Side-chain swaps in a minibinder against a DHHA1 domain-containing protein

The starting design is a helical minibinder of 94 residues, modelled with its fourth and fifth helices lying against a DHHA1 domain-containing protein from the Patescibacteria group. All structures and binding outcomes here are computer predictions, not measurements.

Target sequence: MIGWPDFQYTYIERKFAEDDKYTDSEISEGNHLYMSNYLRMIEGHTWGFVITPKNNGECGISGRSLPKSVSIRDLMERMKIGGGHDRAAGGTFKNEKDVKNCINEVIEWTKNNKPIIL

Starting binder sequence: SNEPVKELKKLLKEAKERGDSEELKKFIRAAIKSDLPPEIKRRIAKIVQEIVENIPLTPEQALQFIIFVARQFKDDPEVQQIFARLILDFLARQ

The predicted pose of the binder on its target:
Amino acid sequence: MIGWPDFQYTYIERKFAEDDKYTDSEISEGNHLYMSNYLRMIEGHTWGFVITPKNNGECGISGRSLPKSVSIRDLMERMKIGGGHDRAAGGTFKNEKDVKNCINEVIEWTKNNKPIIL
Amino acid sequence: SNEPVKELKKLLKEAKERGDSEELKKFIRAAIKSDLPPEIKRRIAKIVQEIVENIPLTPEQALQFIIFVARQFKDDPEVQQIFARLILDFLARQ
């Protein structure tokens, strides 16, 4: 029995990007490669996120969901961090520099909110 | 030089001993026999070796390797996709 919230997630620590001097574009391209193949990897989970650092101190979040799962768009819009499509949407955490804190904000939001199911 | 081919064979042997998928073996063999320039084959060998050294992978390590692949092969989207699928197939089968 899987409890709520039942999403999968991963992240890139800011230190990783800084140590090898990755640009925002390089992080974004790698994130896109990961997410475009992500549906093969979310077996057992129907939705998930990747959180990545940006050089300006913000954090980006990308989400995907399977058909008939939660709408990522609805989550991003109602958290007021972004938007997109029901199956694929993204956002930005403008006031949080720690990628792990960003995922905790999603978890906290889900304690009192459930994205629509489509 | 046979150096990249020897490295890929070594990595394949190690992956087999760790119970890695036949799909990875197919991709490694395809990369060795491909028409790709020798420099690209050397980059492929290096990436595969780093994957093997970090097995089992966490999702964080898989994403890190995919970011590395995107940089190493920034002008080669087909190679980027091949390695991204290899890395994620490893992650899924653990």

On binder helix 4, L63, I66 and I67 cover a largely nonpolar patch that includes target I12, F16, I27, G30 and Y34, while R71 pairs with target E26. Helix 5 rests along target L33, N37 and M41. Each trial alters the running best binder, which is initially this design.

Trial 1 makes the swap I66T in helix 4, where the isoleucine lies against target G30, L33 and Y34. The change is computed to be favorable, and T66 enters the running best. Threonine keeps the contacts with L33 and Y34, and binder L63 now also reaches target Y11 and V50. The smaller side chain may let the helix settle more closely.

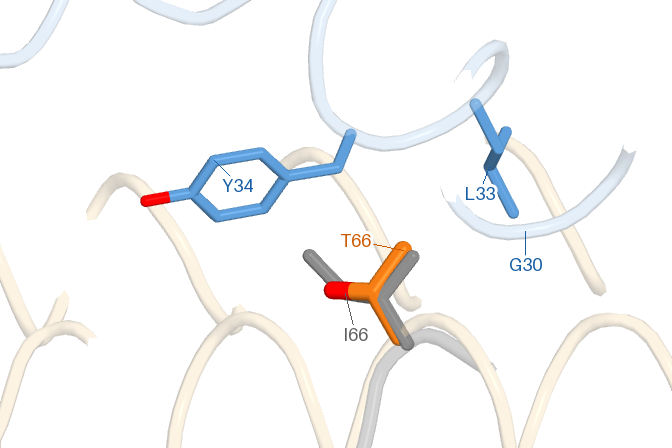
The I66T swap beside target G30, L33 and Y34, with the old side chain in gray, the new one in orange and target residues in blue. Throughout, dashed lines are the polar contacts of just the one model drawn; the text follows the consensus of the predictions, so the two can differ.

Trial 2 introduces E60Y near the start of helix 4, where the glutamate only grazes target strand residues T10 and Y11. This is computed to be strongly unfavorable. The tyrosine rests on Y11 and has a backbone hydrogen bond with T10, so the contacts do not explain the loss.

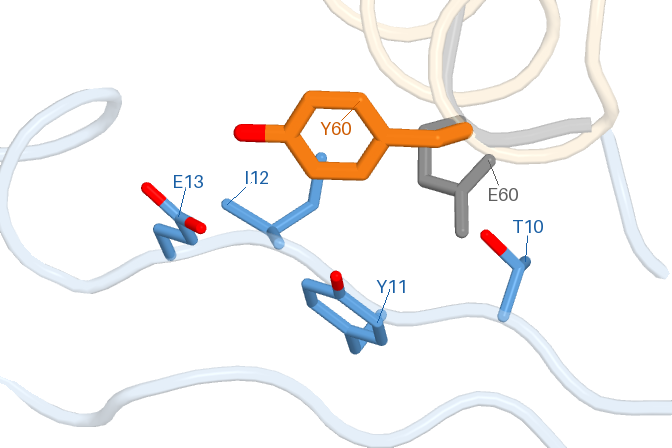
The E60Y swap with target T10, Y11, I12 and E13.

Trial 3 combines E60T and Q64R. Binder E60 skims target T10 and Y11, and Q64, a turn further along, leans on target F16. Together the swaps are computed to be unfavorable. T60 remains marginal, while R64 touches target I12 as well as F16. Placing a charge beside these nonpolar residues may be costly, but the effects of the two swaps cannot be separated.

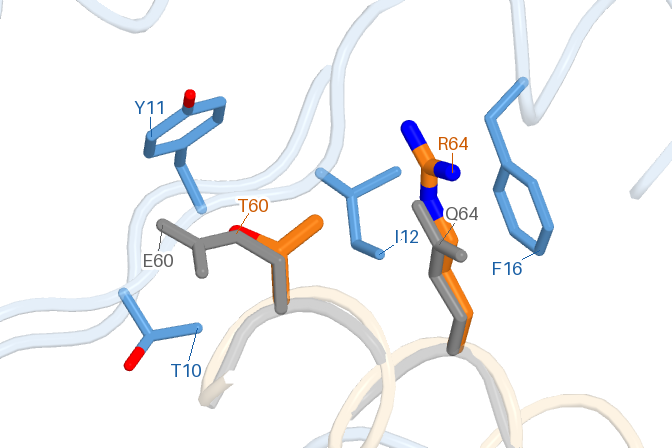
The Q64R and E60T swaps with target T10, Y11, I12 and F16.

In trial 4, A70L replaces a helix 4 alanine that lightly brushes target E29, G30 and L33. The computed effect is strongly unfavorable. Leucine presses on E29 and L33, while binder L63 loses target Y11 and V50, and binder T66 trades target Y34 for G30. The added bulk probably levers the helix out of its earlier position.

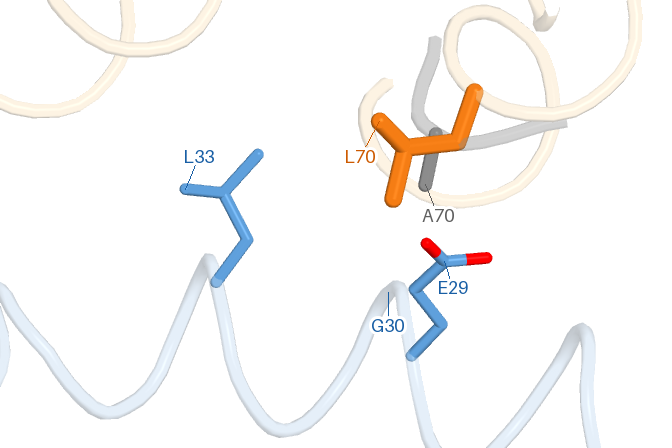
The A70L swap with target E29, G30 and L33.

Trial 5 moves to helix 5 with L88V, at a leucine that contacts target Y34 and N37. The swap is computed to be unfavorable. Valine retains N37 but no longer reaches Y34, and binder E60 now lies near the like charge of target E13. A short, branched side chain seems less able to span the gap to the target helix.

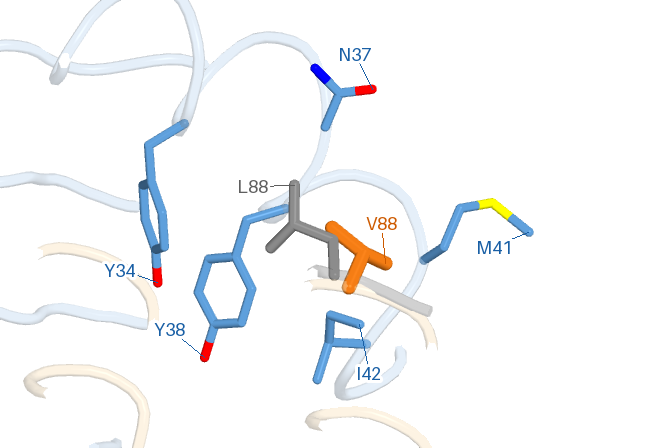
The L88V swap with target Y34, N37, Y38, M41 and I42.

Trial 6 tests A70H, again at the alanine just within reach of target E29, G30 and L33. Histidine here is computed to be highly unfavorable. It hydrogen-bonds to E29 and sits against E29 and G30, but binder L63 loses contact with target T10. As with leucine, crowding is a plausible cause, and the new hydrogen bond apparently cannot compensate.

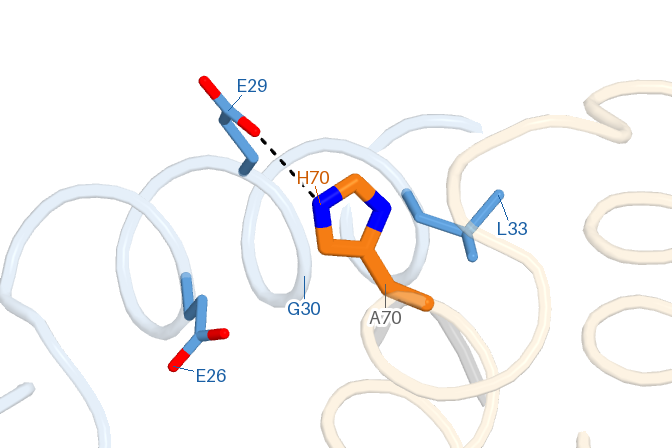
The A70H swap with target E26, E29, G30 and L33.

Trial 7, A70G, removes the methyl group that faces the same three target residues. The computed result is unfavorable, though less so than for the larger replacements. Glycine keeps only a faint contact with target L33, and binder T66 gains a hydrogen bond to the backbone of target G30. Alanine probably suits this position because it fills a shallow space and supports a helix better than flexible glycine does.

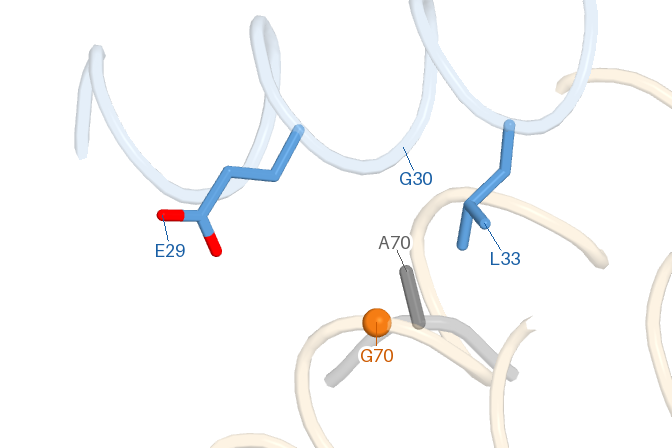
The A70G swap with target E29, G30 and L33.

Trial 8 makes L91M near the end of helix 5, where the leucine touches target I42. This is computed to be unfavorable. Methionine lies against target Y38 instead, and that exchange of partners gives no clear reason for the decline.

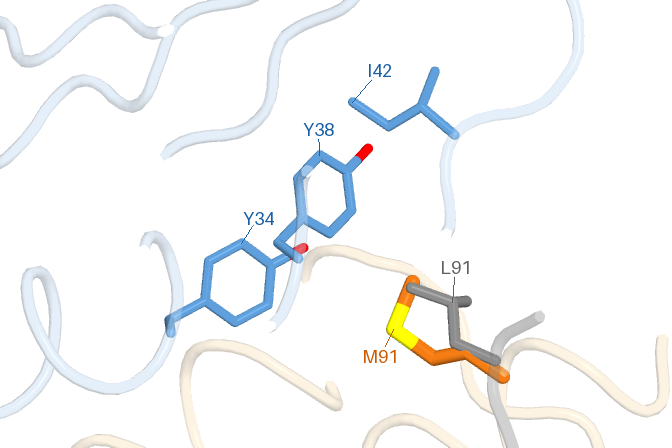
The L91M swap with target Y34, Y38 and I42.

Trial 9 pairs L63F with R71Q, both in helix 4. The leucine nestles among target T10, Y11, I12, Y34 and V50. The arginine lies against target Y22, forms a salt bridge with E26 and hydrogen-bonds to the backbone of D20 and K21. The pair is computed to be strongly unfavorable. F63 adds target N31 and T52 to its neighbors, whereas Q71 gives up the salt bridge and backbone bonds, keeping contact with target E26 and hydrogen-bonding to E29. Loss of the arginine's network is a likely cause, although the larger ring may also contribute.

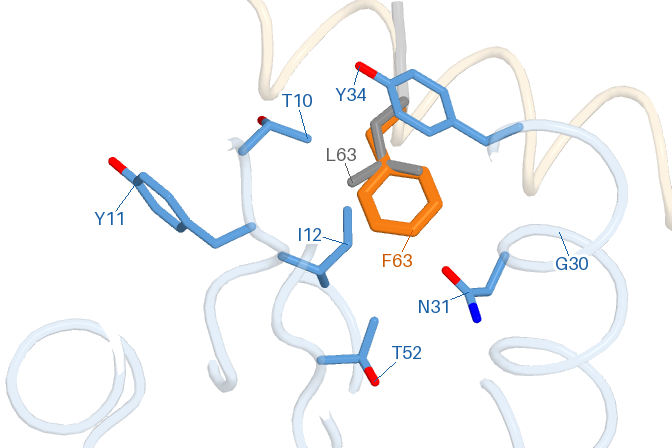
The L63F swap with target T10, Y11, I12, G30, N31, Y34 and T52.

In trial 10, A84R replaces a helix 5 alanine that rests on target L33. The swap is computed to be very unfavorable. Arginine still touches L33, but binder Q81 no longer does. A long, charged side chain may fit poorly against this nonpolar spot.

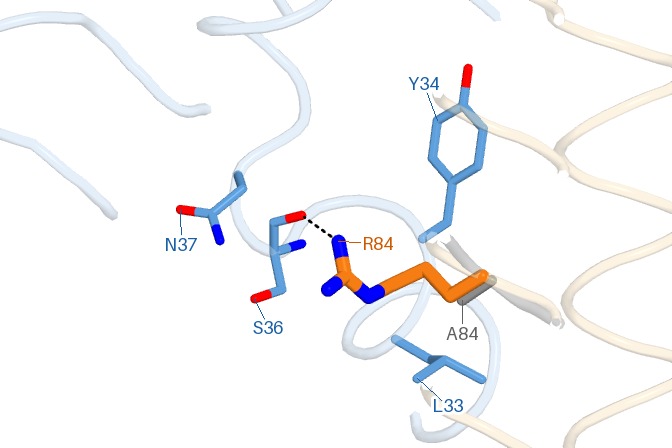
The A84R swap with target L33, Y34, S36 and N37.

Trial 11 makes R71H, at the arginine that engages target D20, K21, Y22 and E26. By a wide margin, the change is computed to be unfavorable. Histidine stays against Y22 and E26 and hydrogen-bonds to E26, but the salt bridge and the bonds to the D20 and K21 backbone disappear. This single swap suggests that the site needs arginine's reach and positive charge, which neither glutamine nor a mostly neutral histidine supplies.

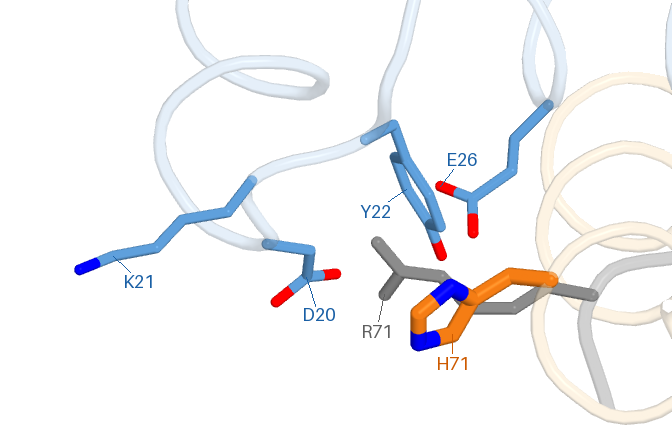
The R71H swap with target D20, K21, Y22 and E26.

Trial 12 introduces L63W at the leucine surrounded by target T10, Y11, I12, Y34 and V50. Its computed effect is unfavorable. Tryptophan extends to target G30, N31 and T52 but loses Y34, and binder E60 approaches the negative charge of target E13. The large ring touches more of the target, yet may match the shape of the pocket less well than leucine.

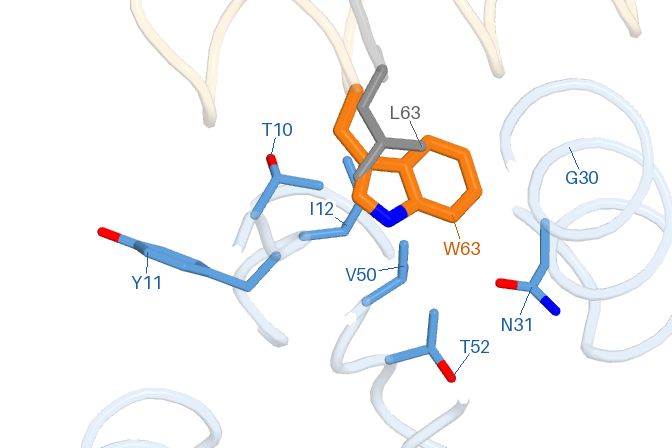
The L63W swap with target T10, Y11, I12, G30, N31, V50 and T52.

Trial 13 joins P59S, at the start of helix 4, with Q80I in helix 5. The proline contacts target T10, and the glutamine contacts target L33. This combination is computed to be strongly unfavorable. Both new residues keep those partners and S59 adds a hydrogen bond to target Q8, while binder Q81 loses target L33. These modest shifts do not account for so large a drop or single out either swap.

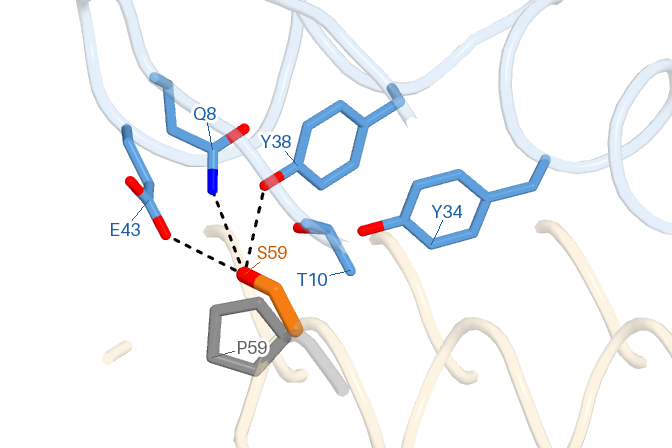
The P59S swap with target Q8, T10, Y34, Y38 and E43.

Trial 14 combines A62V in helix 4 with L88M in helix 5. The alanine only just meets target Y34, and the leucine lies on target Y34 and N37. The pair is computed to be favorable, and both swaps join T66 in the running best. V62 sits against target Y34 and Y38, M88 against target N37 and Y38, and R43 in binder helix 3 gains a salt bridge with target D20. Fuller nonpolar coverage of the tyrosines may explain the gain, though neither swap can be credited alone.

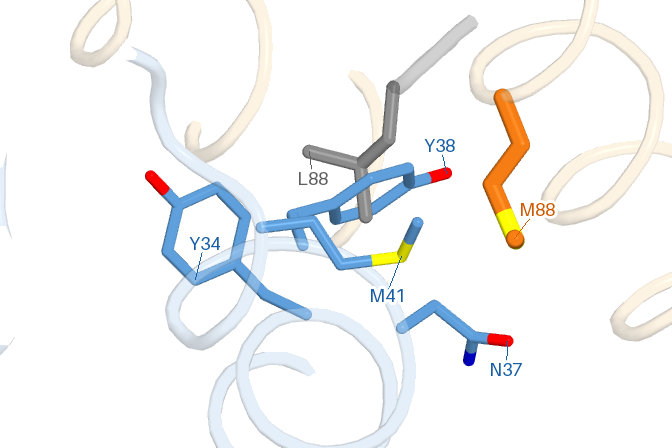
The L88M swap with target Y34, N37, Y38 and M41.

Trial 15 applies T66I and M88L, restoring two starting residues while keeping V62. The threonine touches target L33 and Y34, and the methionine touches target N37 and Y38. The double swap is computed to be strongly unfavorable. I66 has the same partners as threonine, L88 shifts from target Y38 back to Y34, and the salt bridge from binder R43 is lost. V62 therefore appears insufficient without T66, M88 or both.

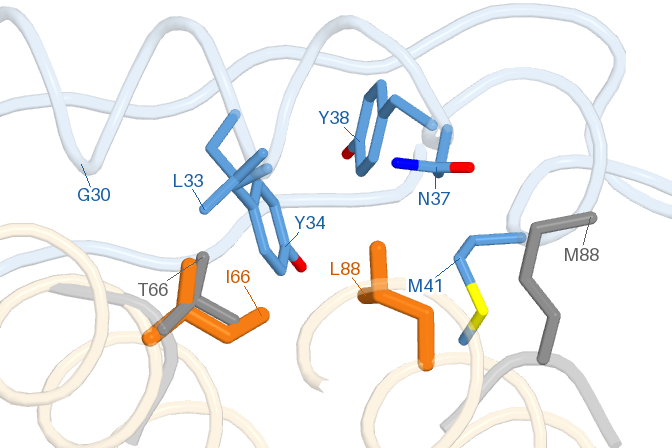
The T66I and M88L swaps with target G30, L33, Y34, N37, Y38 and M41.

Trial 16 makes L57I and P59L. Binder L57 lies in a loop with no lasting target contact, and P59 skims target Q8, T10 and Y34. The outcome is computed to be roughly neutral, and the running best is unchanged. I57 stays off the target, L59 leans on target Q8, and binder E60 gains a hydrogen bond to target Y11. Extra contact at this edge seems to bring little net benefit.

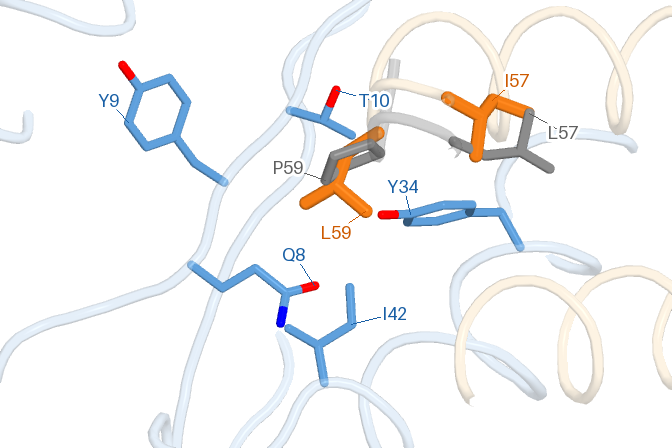
The P59L and L57I swaps with target Q8, Y9, T10, Y34 and I42.

Trial 17 places P4R in helix 1, where the proline makes no persistent contact with the target. The swap is computed to be strongly unfavorable. Arginine does not engage the target either, but binder R43 loses its salt bridge with target D20, and binder M88 picks up target Y34 and M41. An indirect effect on the binder's fold or placement is possible, but the contacts leave the cause open.

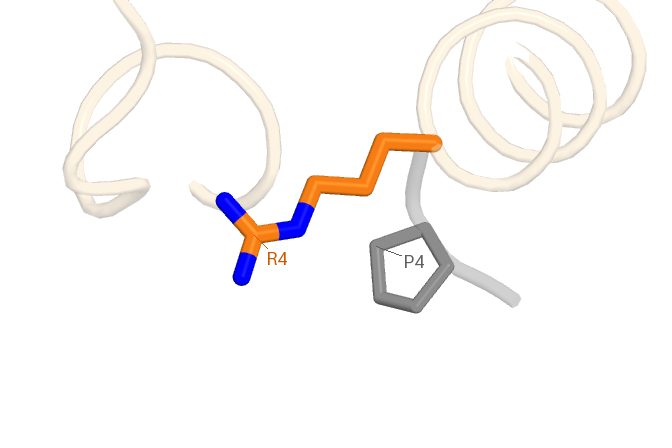
The P4R swap, with the old binder laid onto the new pose and no target residue near enough to draw.

The best design overall comes from trial 14 and carries A62V, I66T and L88M. Its predicted binding is far more favorable than that of the starting design, and its interface is modelled with confidence.

Final binder sequence: SNEPVKELKKLLKEAKERGDSEELKKFIRAAIKSDLPPEIKRRIAKIVQEIVENIPLTPEQVLQFTIFVARQFKDDPEVQQIFARLIMDFLARQ

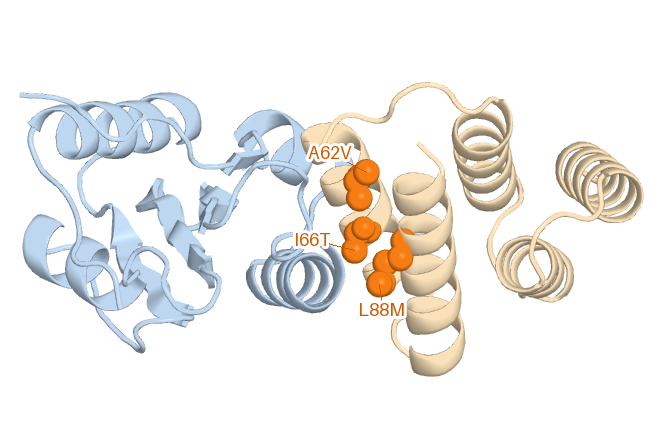
The final complex, with the target in pale blue, the binder in pale orange and the side chains that differ from the start as orange spheres.

Against this target, the predictions favor a closely fitted, mostly nonpolar face on helix 4 with a charged anchor at one end. Binder L63 and I67 cover the patch around target I12, with leucine preferred to tryptophan at 63, and binder Q64 rests on target F16. Arginine at 71 supplies the anchor, reaching target E26 and the backbone of D20 and K21. Where the binder passes target G30 and L33, small side chains are favored: threonine at 66 and alanine at 70. Valine at 62 and methionine at 88, taken together, cover target Y34, N37 and Y38.

The predictions also favor keeping binder E60, A84, L91 and the distant P4. They argue against bulk or glycine at 70, a shorter, uncharged residue at 71, tyrosine at 60, arginine at 84 and valine at 88. Added contacts or hydrogen bonds alone do not reliably improve predicted binding, particularly when the existing fit of helix 4 is disturbed.